The surface covered by this nanobody combines a short stretch of strand with neighboring helices, where hydrophobic side chains lie among charged ones. It belongs to a plasmid stabilization system protein from the Bacteroidota/Chlorobiota group.

Target sequence: MSRKVFLSKTAEKKLDKLFKYLITEWSVKVKTDFVEKLDSSLEIIKKQPEIFPESKKGEGLKKCVITKQTILYYRYNSKRINIVTLFDTRQNPKKLDKEI

Starting nanobody: QWQLVESGGGLVQAGGSLRLSCTASGFDSPFRRMGWYRQTAGNEREWVAFIILGTITEYADSVKGRFTISRDNAKNTVYLQMNSLKPEDTAVYYCAARNSFSSSRVDYWGQGTPVTVSS

Predicted complex (target, then binder):
Amino acid sequence: MSRKVFLSKTAEKKLDKLFKYLITEWSVKVKTDFVEKLDSSLEIIKKQPEIFPESKKGEGLKKCVITKQTILYYRYNSKRINIVTLFDTRQNPKKLDKEI
Amino acid sequence: QWQLVESGGGLVQAGGSLRLSCTASGFDSPFRRMGWYRQTAGNEREWVAFIILGTITEYADSVKGRFTISRDNAKNTVYLQMNSLKPEDTAVYYCAARNSFSSSRVDYWGQGTPVTVSS
């Protein structure tokens, strides 16, 4: 039985902002390309959540690089994968601490 | 048991309006992508509109400017406001939901609600 993927409210808000940014400042194609990478990464996480590196930022916290600019942070158990946040790698890493 | 339940279909004259609703129940969380397809006799289902999360919308060219998709996450309900209806919009309209952000397939279908637009 595969795990279900849940997005935190923080992750939903960040994705909504990111999708709007990509469409507005770049194109619908750039947003679509990002969405495909995101979906591919989520499928890997769903099947094998243990394979991505653990983050030092929190106990049990995993990180998955979506693009050079975007890292996805998640936790998991036997039933669920909880997407905690997305992080823009150009931002101050201390901002991540209040999201995890 | 999960359900996707459509409502709001019916008979309307050309130039008129209808509002379709689709309520999802029995799911653990809101879908990442919800939307509408339609099917005319003898043809494959065609996509009409999608909404991603709560604000990102996409429309088929044939309905842009006339149809508006929206979503109430608290009610787990998606709406399709159909204005300036044409006889060509006559179809069975299906609610569609997906637990993914991409548009490559539909994970869950509703039963469909018929819409007839008379001239």

Residues are numbered sequentially along each chain, not by an antibody convention. All structures here are computed, and each change in binding reflects how a prediction rates that variant's interface, not a measurement.

At the start, the binder's first loop, CDR1, lies against the target's strand at Lys4, Phe6 and Leu7. CDR2 meets the target's helical residues Leu15, Asp16, Phe19, Lys20 and Lys31, while CDR3 reaches the hydrophobic surface beside the target's Asp39.

## Candidate 1: I56T

What happens when I56T puts a small polar side chain in CDR2? The mutation is predicted to stabilize the complex. The binder's Ile56 rests against the target's Phe19 and Lys20. Threonine keeps the Phe19 contact and adds hydrogen bonds to the target's Asp16, which also gains a backbone hydrogen bond from the binder's Thr55. Having both a methyl and a hydroxyl probably suits this border between a ring and an acid. I56T is carried forward.

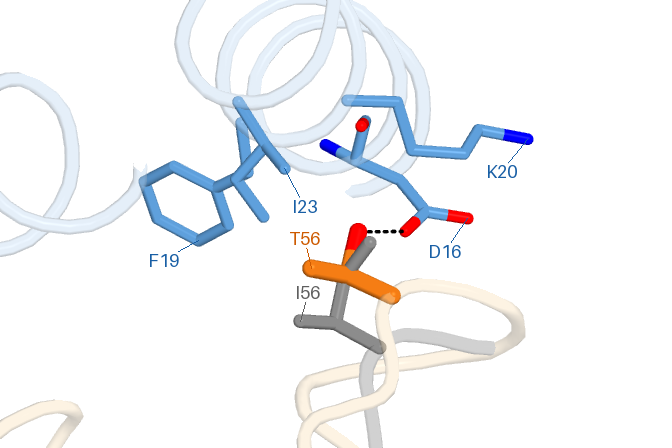
I56T with the old side chain in gray, the new one in orange, and target residues Asp16, Phe19, Lys20 and Ile23 in blue. Each close-up shows one of several predicted models, with close polar atoms joined by dashes; the text goes by what most predictions agree on, which may be fewer bonds.

## Candidate 2: R32F

How does R32F fare, trading a charge in CDR1 for an aromatic ring? Predicted affinity is much higher. In the best design so far, the binder's Arg32 hydrogen-bonds to the backbone of the target's Val5. Phenylalanine instead lies against Val5 and nearby Leu7, and the binder's Pro30 picks up the target's Phe6. Covering these nonpolar strand residues seems worth more than the lost bond, and R32F stays.

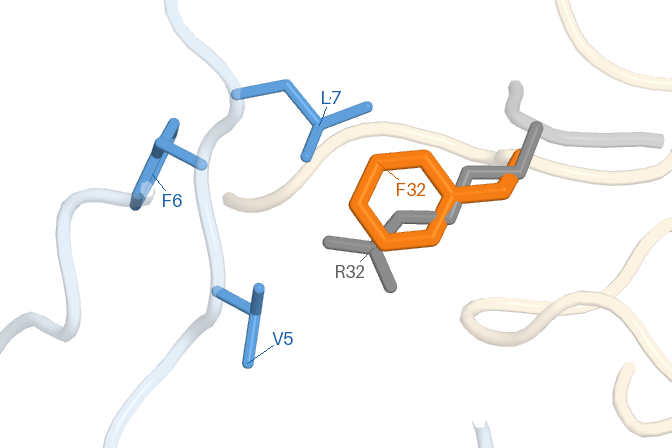
R32F beside the target's Val5, Phe6 and Leu7.

## Candidate 3: S102T

Does the single methyl group added by S102T matter in CDR3? This candidate comes out far behind in the prediction and is dropped. The binder's Ser102 hydrogen-bonds to the target's Asp39 through both backbone and side chain. With threonine, the binder cannot be placed reliably, so crowding of those bonds is only a possible explanation.

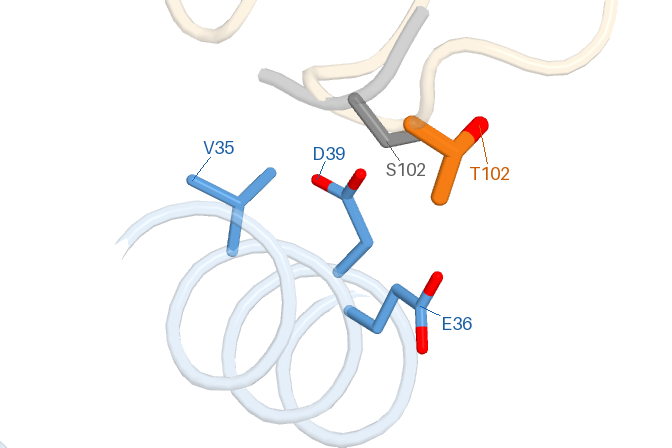
S102T with the target's Val35, Glu36 and Asp39.

## Candidate 4: T56G

What if T56G removes the side chain from this CDR2 position? Predicted affinity is lower. Threonine bonds to the target's Asp16 and leans on Phe19, whereas glycine only grazes the target's Phe19, Ile23 and Lys31. The binder's Gly54 gains a backbone bond to Asp16, apparently too little compensation. Threonine remains.

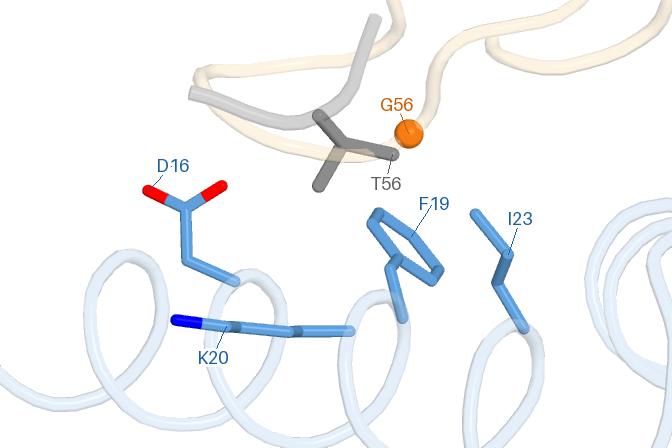
T56G among target residues Asp16, Phe19, Lys20 and Ile23.

## Candidate 5: G54R

How does CDR2 respond to a long, positive side chain from G54R? The variant comes out ahead in the prediction. The binder's Gly54 hardly reaches the target's Asp16, while arginine extends to lie against the target's Glu12. Added contact and a positive charge near an acidic surface may both help, although no salt bridge appears here. This becomes the best design so far.

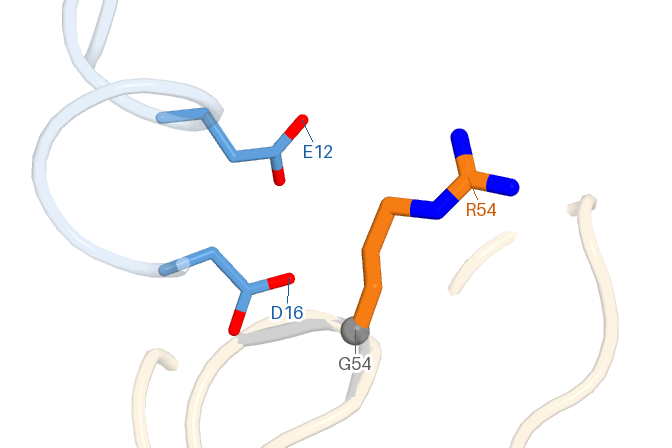
G54R near the target's Glu12 and Asp16.

## Candidate 6: P30F

What does P30F, another aromatic ring in CDR1, do? It is predicted to destabilize the complex greatly. The binder's Pro30 sits against the target's Phe6, but phenylalanine gives that up and merely brushes the target's Glu12. The binder's Ser29 also loses the target's Lys4. Proline, which is retained, may hold the loop in a shape that fits the strand.

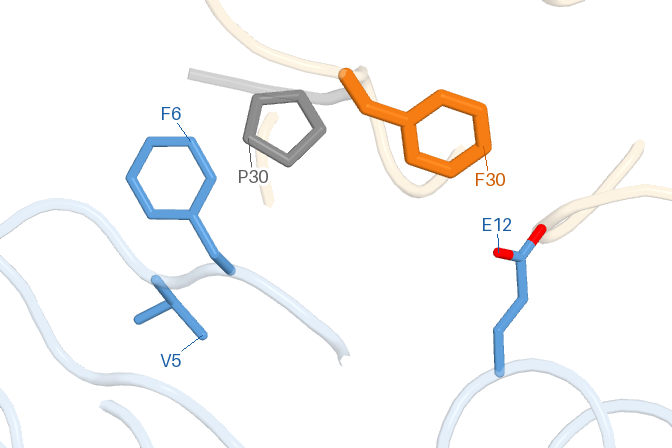
P30F with target residues Val5, Phe6 and Glu12.

## Candidate 7: F101E

What follows when F101E replaces a CDR3 ring with an acid? Predicted affinity is far lower, and the mutation is discarded. The binder's Phe101 nestles among the target's Leu15, Phe19, Leu38 and Leu42, while the variant has no dependable binding position. Burying a charge in that hydrophobic patch, close to the target's negative Asp39, would probably be costly.

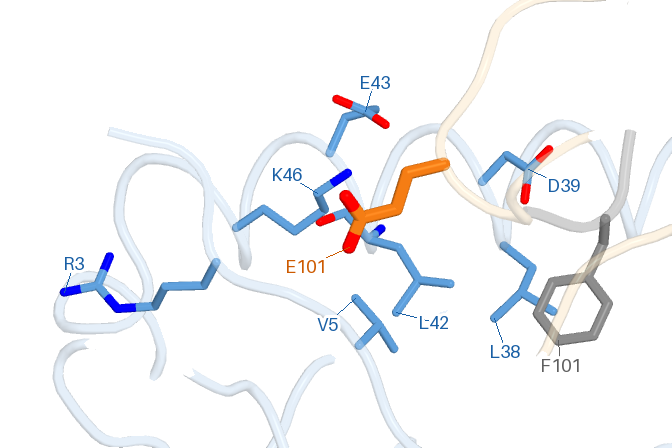
F101E laid onto the earlier design's pose, with target residues including Leu38, Asp39, Leu42 and Glu43.

## Candidate 8: T56I

Now that other positions have changed, how does a return to isoleucine through T56I compare? It falls far behind in the prediction. Threonine contacts the target's Asp16 and Phe19, but the variant docks differently, with isoleucine against the target's Val5 and Leu7. The hydroxyl may help set CDR2's position on the helix, so threonine's value could go beyond its own contacts. It stays in place.

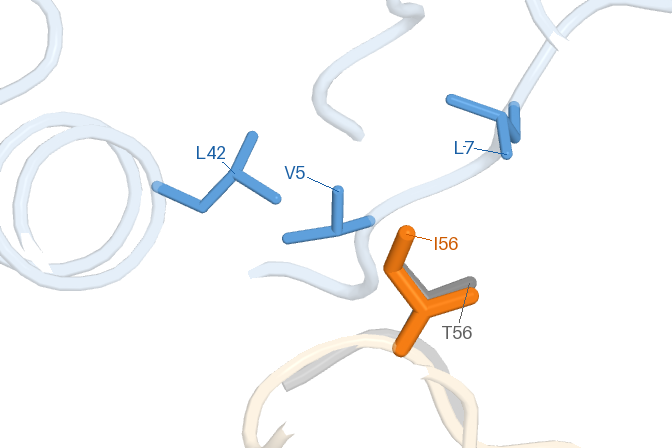
T56I with the old binder laid onto the new pose, near the target's Val5, Leu7 and Leu42.

## Candidate 9: D28Q

Does removing a negative charge from CDR1 with D28Q make a difference? Predicted affinity is about the same. The binder's Asp28 touches the target's Lys4 and forms a salt bridge with it, and glutamine keeps the contact without the bridge. A new salt bridge between the binder's Arg54 and the target's Glu12 may offset the loss. The design keeps aspartate.

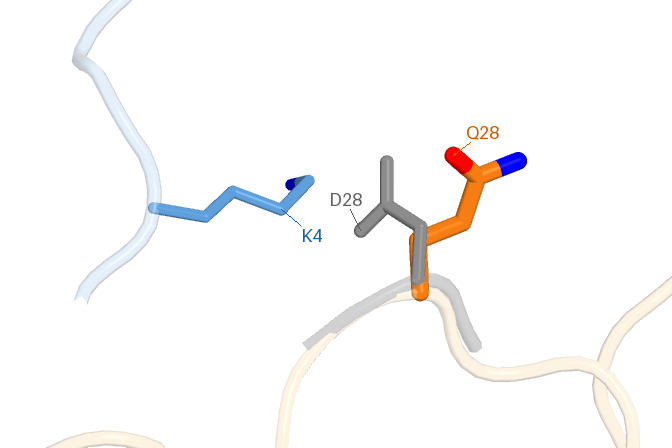
D28Q next to the target's Lys4.

## Candidate 10: T56N

Can T56N supply an amide in place of the CDR2 hydroxyl? The swap is predicted to destabilize the complex and is not kept. Like threonine, asparagine hydrogen-bonds to the target's Asp16 and touches Phe19, and it also bonds to the target backbone at Asp16 and Lys20. These contacts do not explain the decline, though threonine's branched shape may fit the loop better.

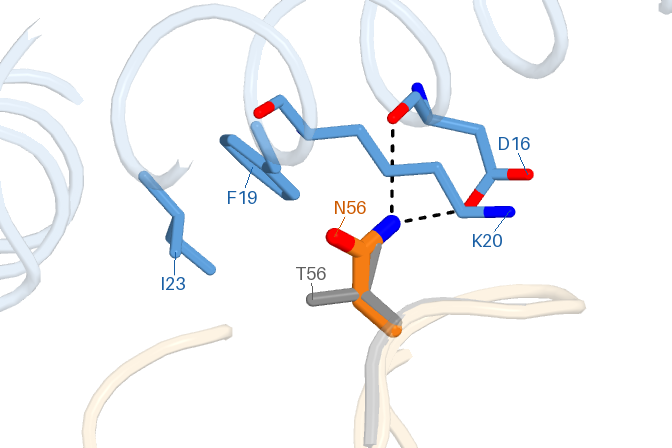
T56N alongside the target's Asp16, Phe19, Lys20 and Ile23.

## Candidate 11: F32I

With F32I, how does a branched hydrophobic side chain compare with a ring in CDR1? Isoleucine comes out behind in the prediction. The binder's Phe32 spans the target's Val5 and Leu7, while isoleucine reaches only Leu7. The binder's Ser29 and Pro30 also lose strand contacts. The broader ring probably seats the whole loop better, and it is retained.

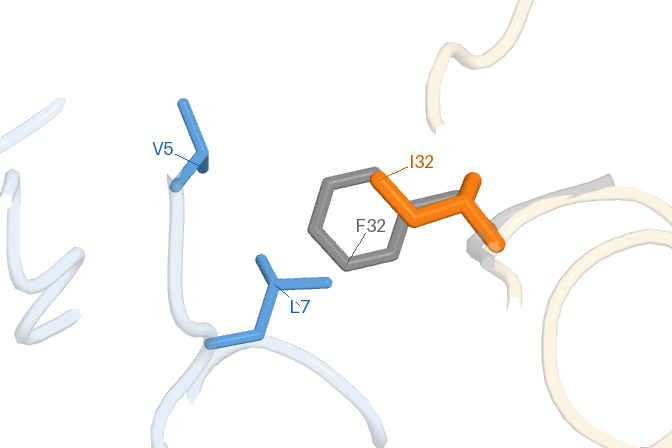
F32I with the target's Val5 and Leu7.

## Candidate 12: E58W

What comes of E58W, which exchanges a CDR2 acid for a bulky ring? Predicted affinity is much lower, so glutamate stays. The binder's Glu58 forms a salt bridge with the target's Lys31. Tryptophan instead meets the target's Ile23, and the binder shifts, its Phe31 replacing its Phe32 against the target's Val5 and Leu7. The new packing does not seem to repay the lost charge pair and the displacement.

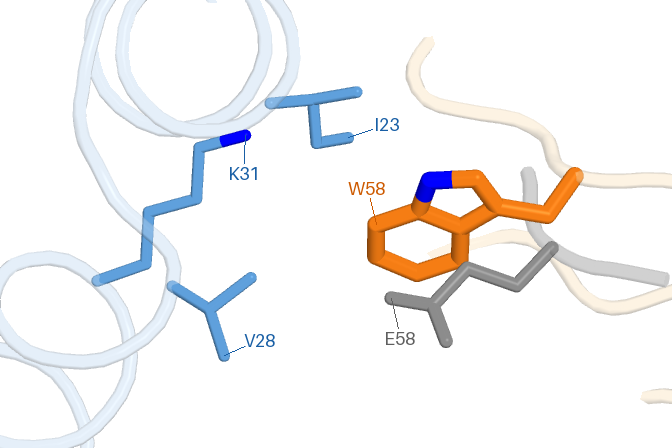
E58W near target residues Ile23, Val28 and Lys31.

## Candidate 13: L53G

How does L53G fare, giving up bulk in CDR2 for flexibility? It is predicted to destabilize the complex severely and is set aside. The binder's Leu53 lies across the target's Glu12, Leu15, Asp16 and Phe19. With glycine, no trustworthy arrangement of the partners emerges, which suggests that leucine anchors the loop on this helix.

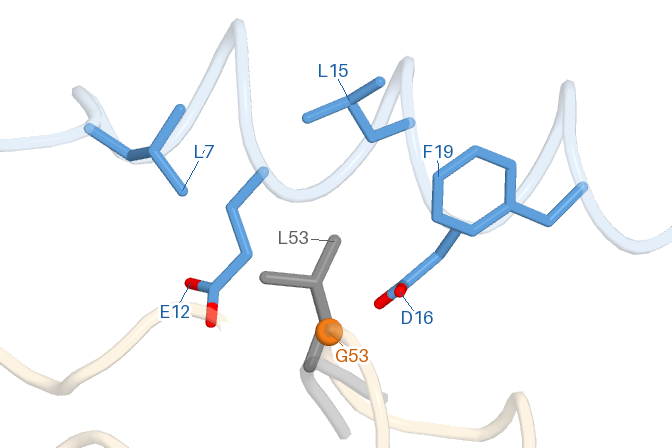
L53G with the target's Leu7, Glu12, Leu15, Asp16 and Phe19.

## Candidate 14: D28W

What if D28W brings a large aromatic side chain to CDR1? The candidate lands far behind in the prediction. Aspartate pairs with the target's Lys4, whereas tryptophan only skims the target's Lys4 and Phe6. The binder's Thr56 also loses its hydrogen bond to the target's Asp16. Since neutral glutamine is tolerated, bulk is a likelier cause than lost charge. Aspartate remains.

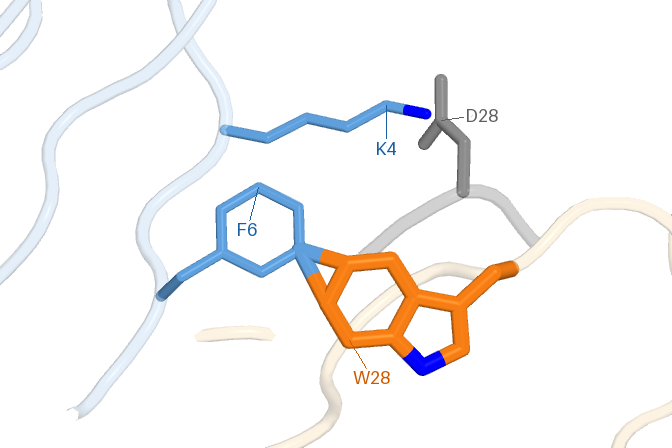
D28W beside the target's Lys4 and Phe6.

## Candidate 15: E58T

How does a small, neutral replacement in CDR2 perform in E58T? Predicted affinity is far lower, and the mutation is rejected. Threonine loses glutamate's salt bridge to the target's Lys31 and makes no lasting contact of its own. With both a large and a small replacement faring badly, the charge pair is probably what matters here.

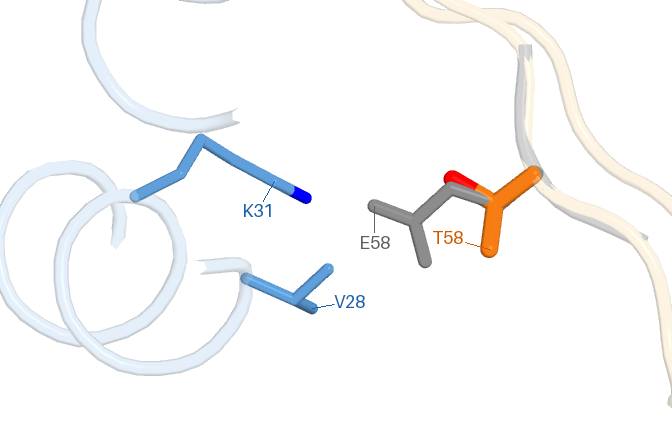
E58T with target residues Val28 and Lys31.

## Candidate 16: R98S

What happens when R98S takes a positive charge out of CDR3? The prediction is essentially level with the best design so far. The binder's Arg98 forms a salt bridge with the target's Asp39, while serine has no consistent partner, and the binder's Ser102 loses a hydrogen bond to Asp39. New salt bridges may compensate, joining the binder's Arg54 and Arg105 to the target's Glu12 and Glu43, respectively. R98S is not adopted.

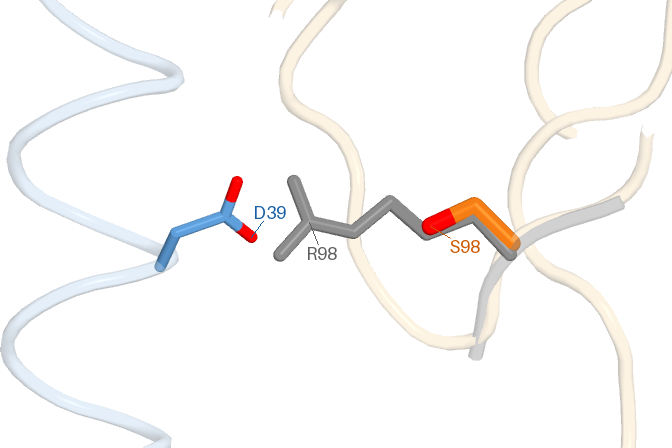
R98S near the target's Asp39.

## Candidate 17: F31L

Does F31L, a smaller hydrophobic side chain in CDR1, change anything? It is predicted to stabilize the complex and is kept. Neither phenylalanine nor leucine makes sustained contact with the target, although the binder's Thr56 regains a backbone hydrogen bond to the target's Asp16. Direct contacts do not explain the gain, which may come from how the loops settle.

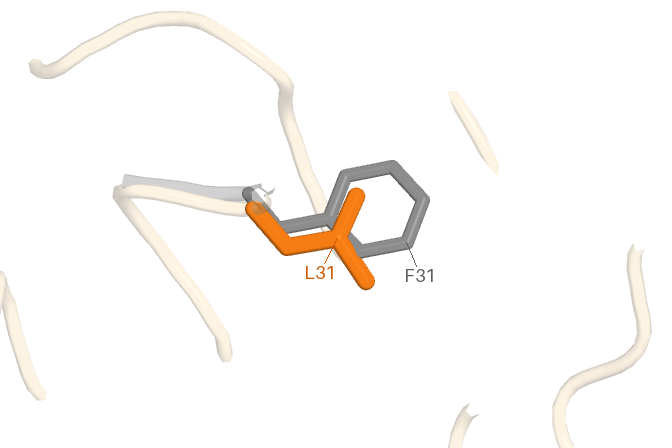
F31L, with no target residue close enough to be drawn.

## What this target wants from a binder

The best design overall carries F31L/R32F/G54R/I56T, and its predicted affinity is far higher than that of the start, with a confidently modelled interface.

Final nanobody: QWQLVESGGGLVQAGGSLRLSCTASGFDSPLFRMGWYRQTAGNEREWVAFIILRTTTEYADSVKGRFTISRDNAKNTVYLQMNSLKPEDTAVYYCAARNSFSSSRVDYWGQGTPVTVSS

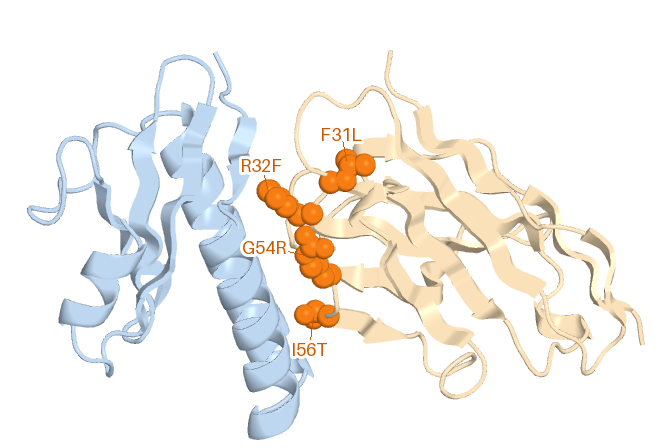
The whole final complex, with the target in pale blue, the binder in pale orange and the side chains of F31L/R32F/G54R/I56T as orange spheres.

The predictions favor hydrophobic cover in two places. On the helices, the binder's Leu53 and Phe101 share the target's Leu15 and Phe19, with the ring extending to Leu38 and Leu42. On the strand, phenylalanine at binder position 32 suits the target's Val5 and Leu7 better than arginine or isoleucine, while the binder's Pro30 meets the target's Phe6. Between these binder residues, leucine is preferred to phenylalanine at position 31, probably indirectly.

Around that core, the predictions favor closely fitted polar partners: the binder's Thr56 for the target's Asp16, Ser102 for the target's Asp39, Glu58 for the target's Lys31, and Arg54 beside the target's Glu12. Salt bridges differ in value, since binder positions 28 and 98 accept glutamine and serine, respectively, while position 58 accepts neither replacement tried.

The changes to avoid, according to the predictions, are stripping the side chain from binder position 53, putting an acid at 101, removing the acid at 58, and adding large rings at 28 or 30. Even conservative swaps at 56 and 102 are predicted to cost affinity, so shape appears to matter there along with the ability to form hydrogen bonds.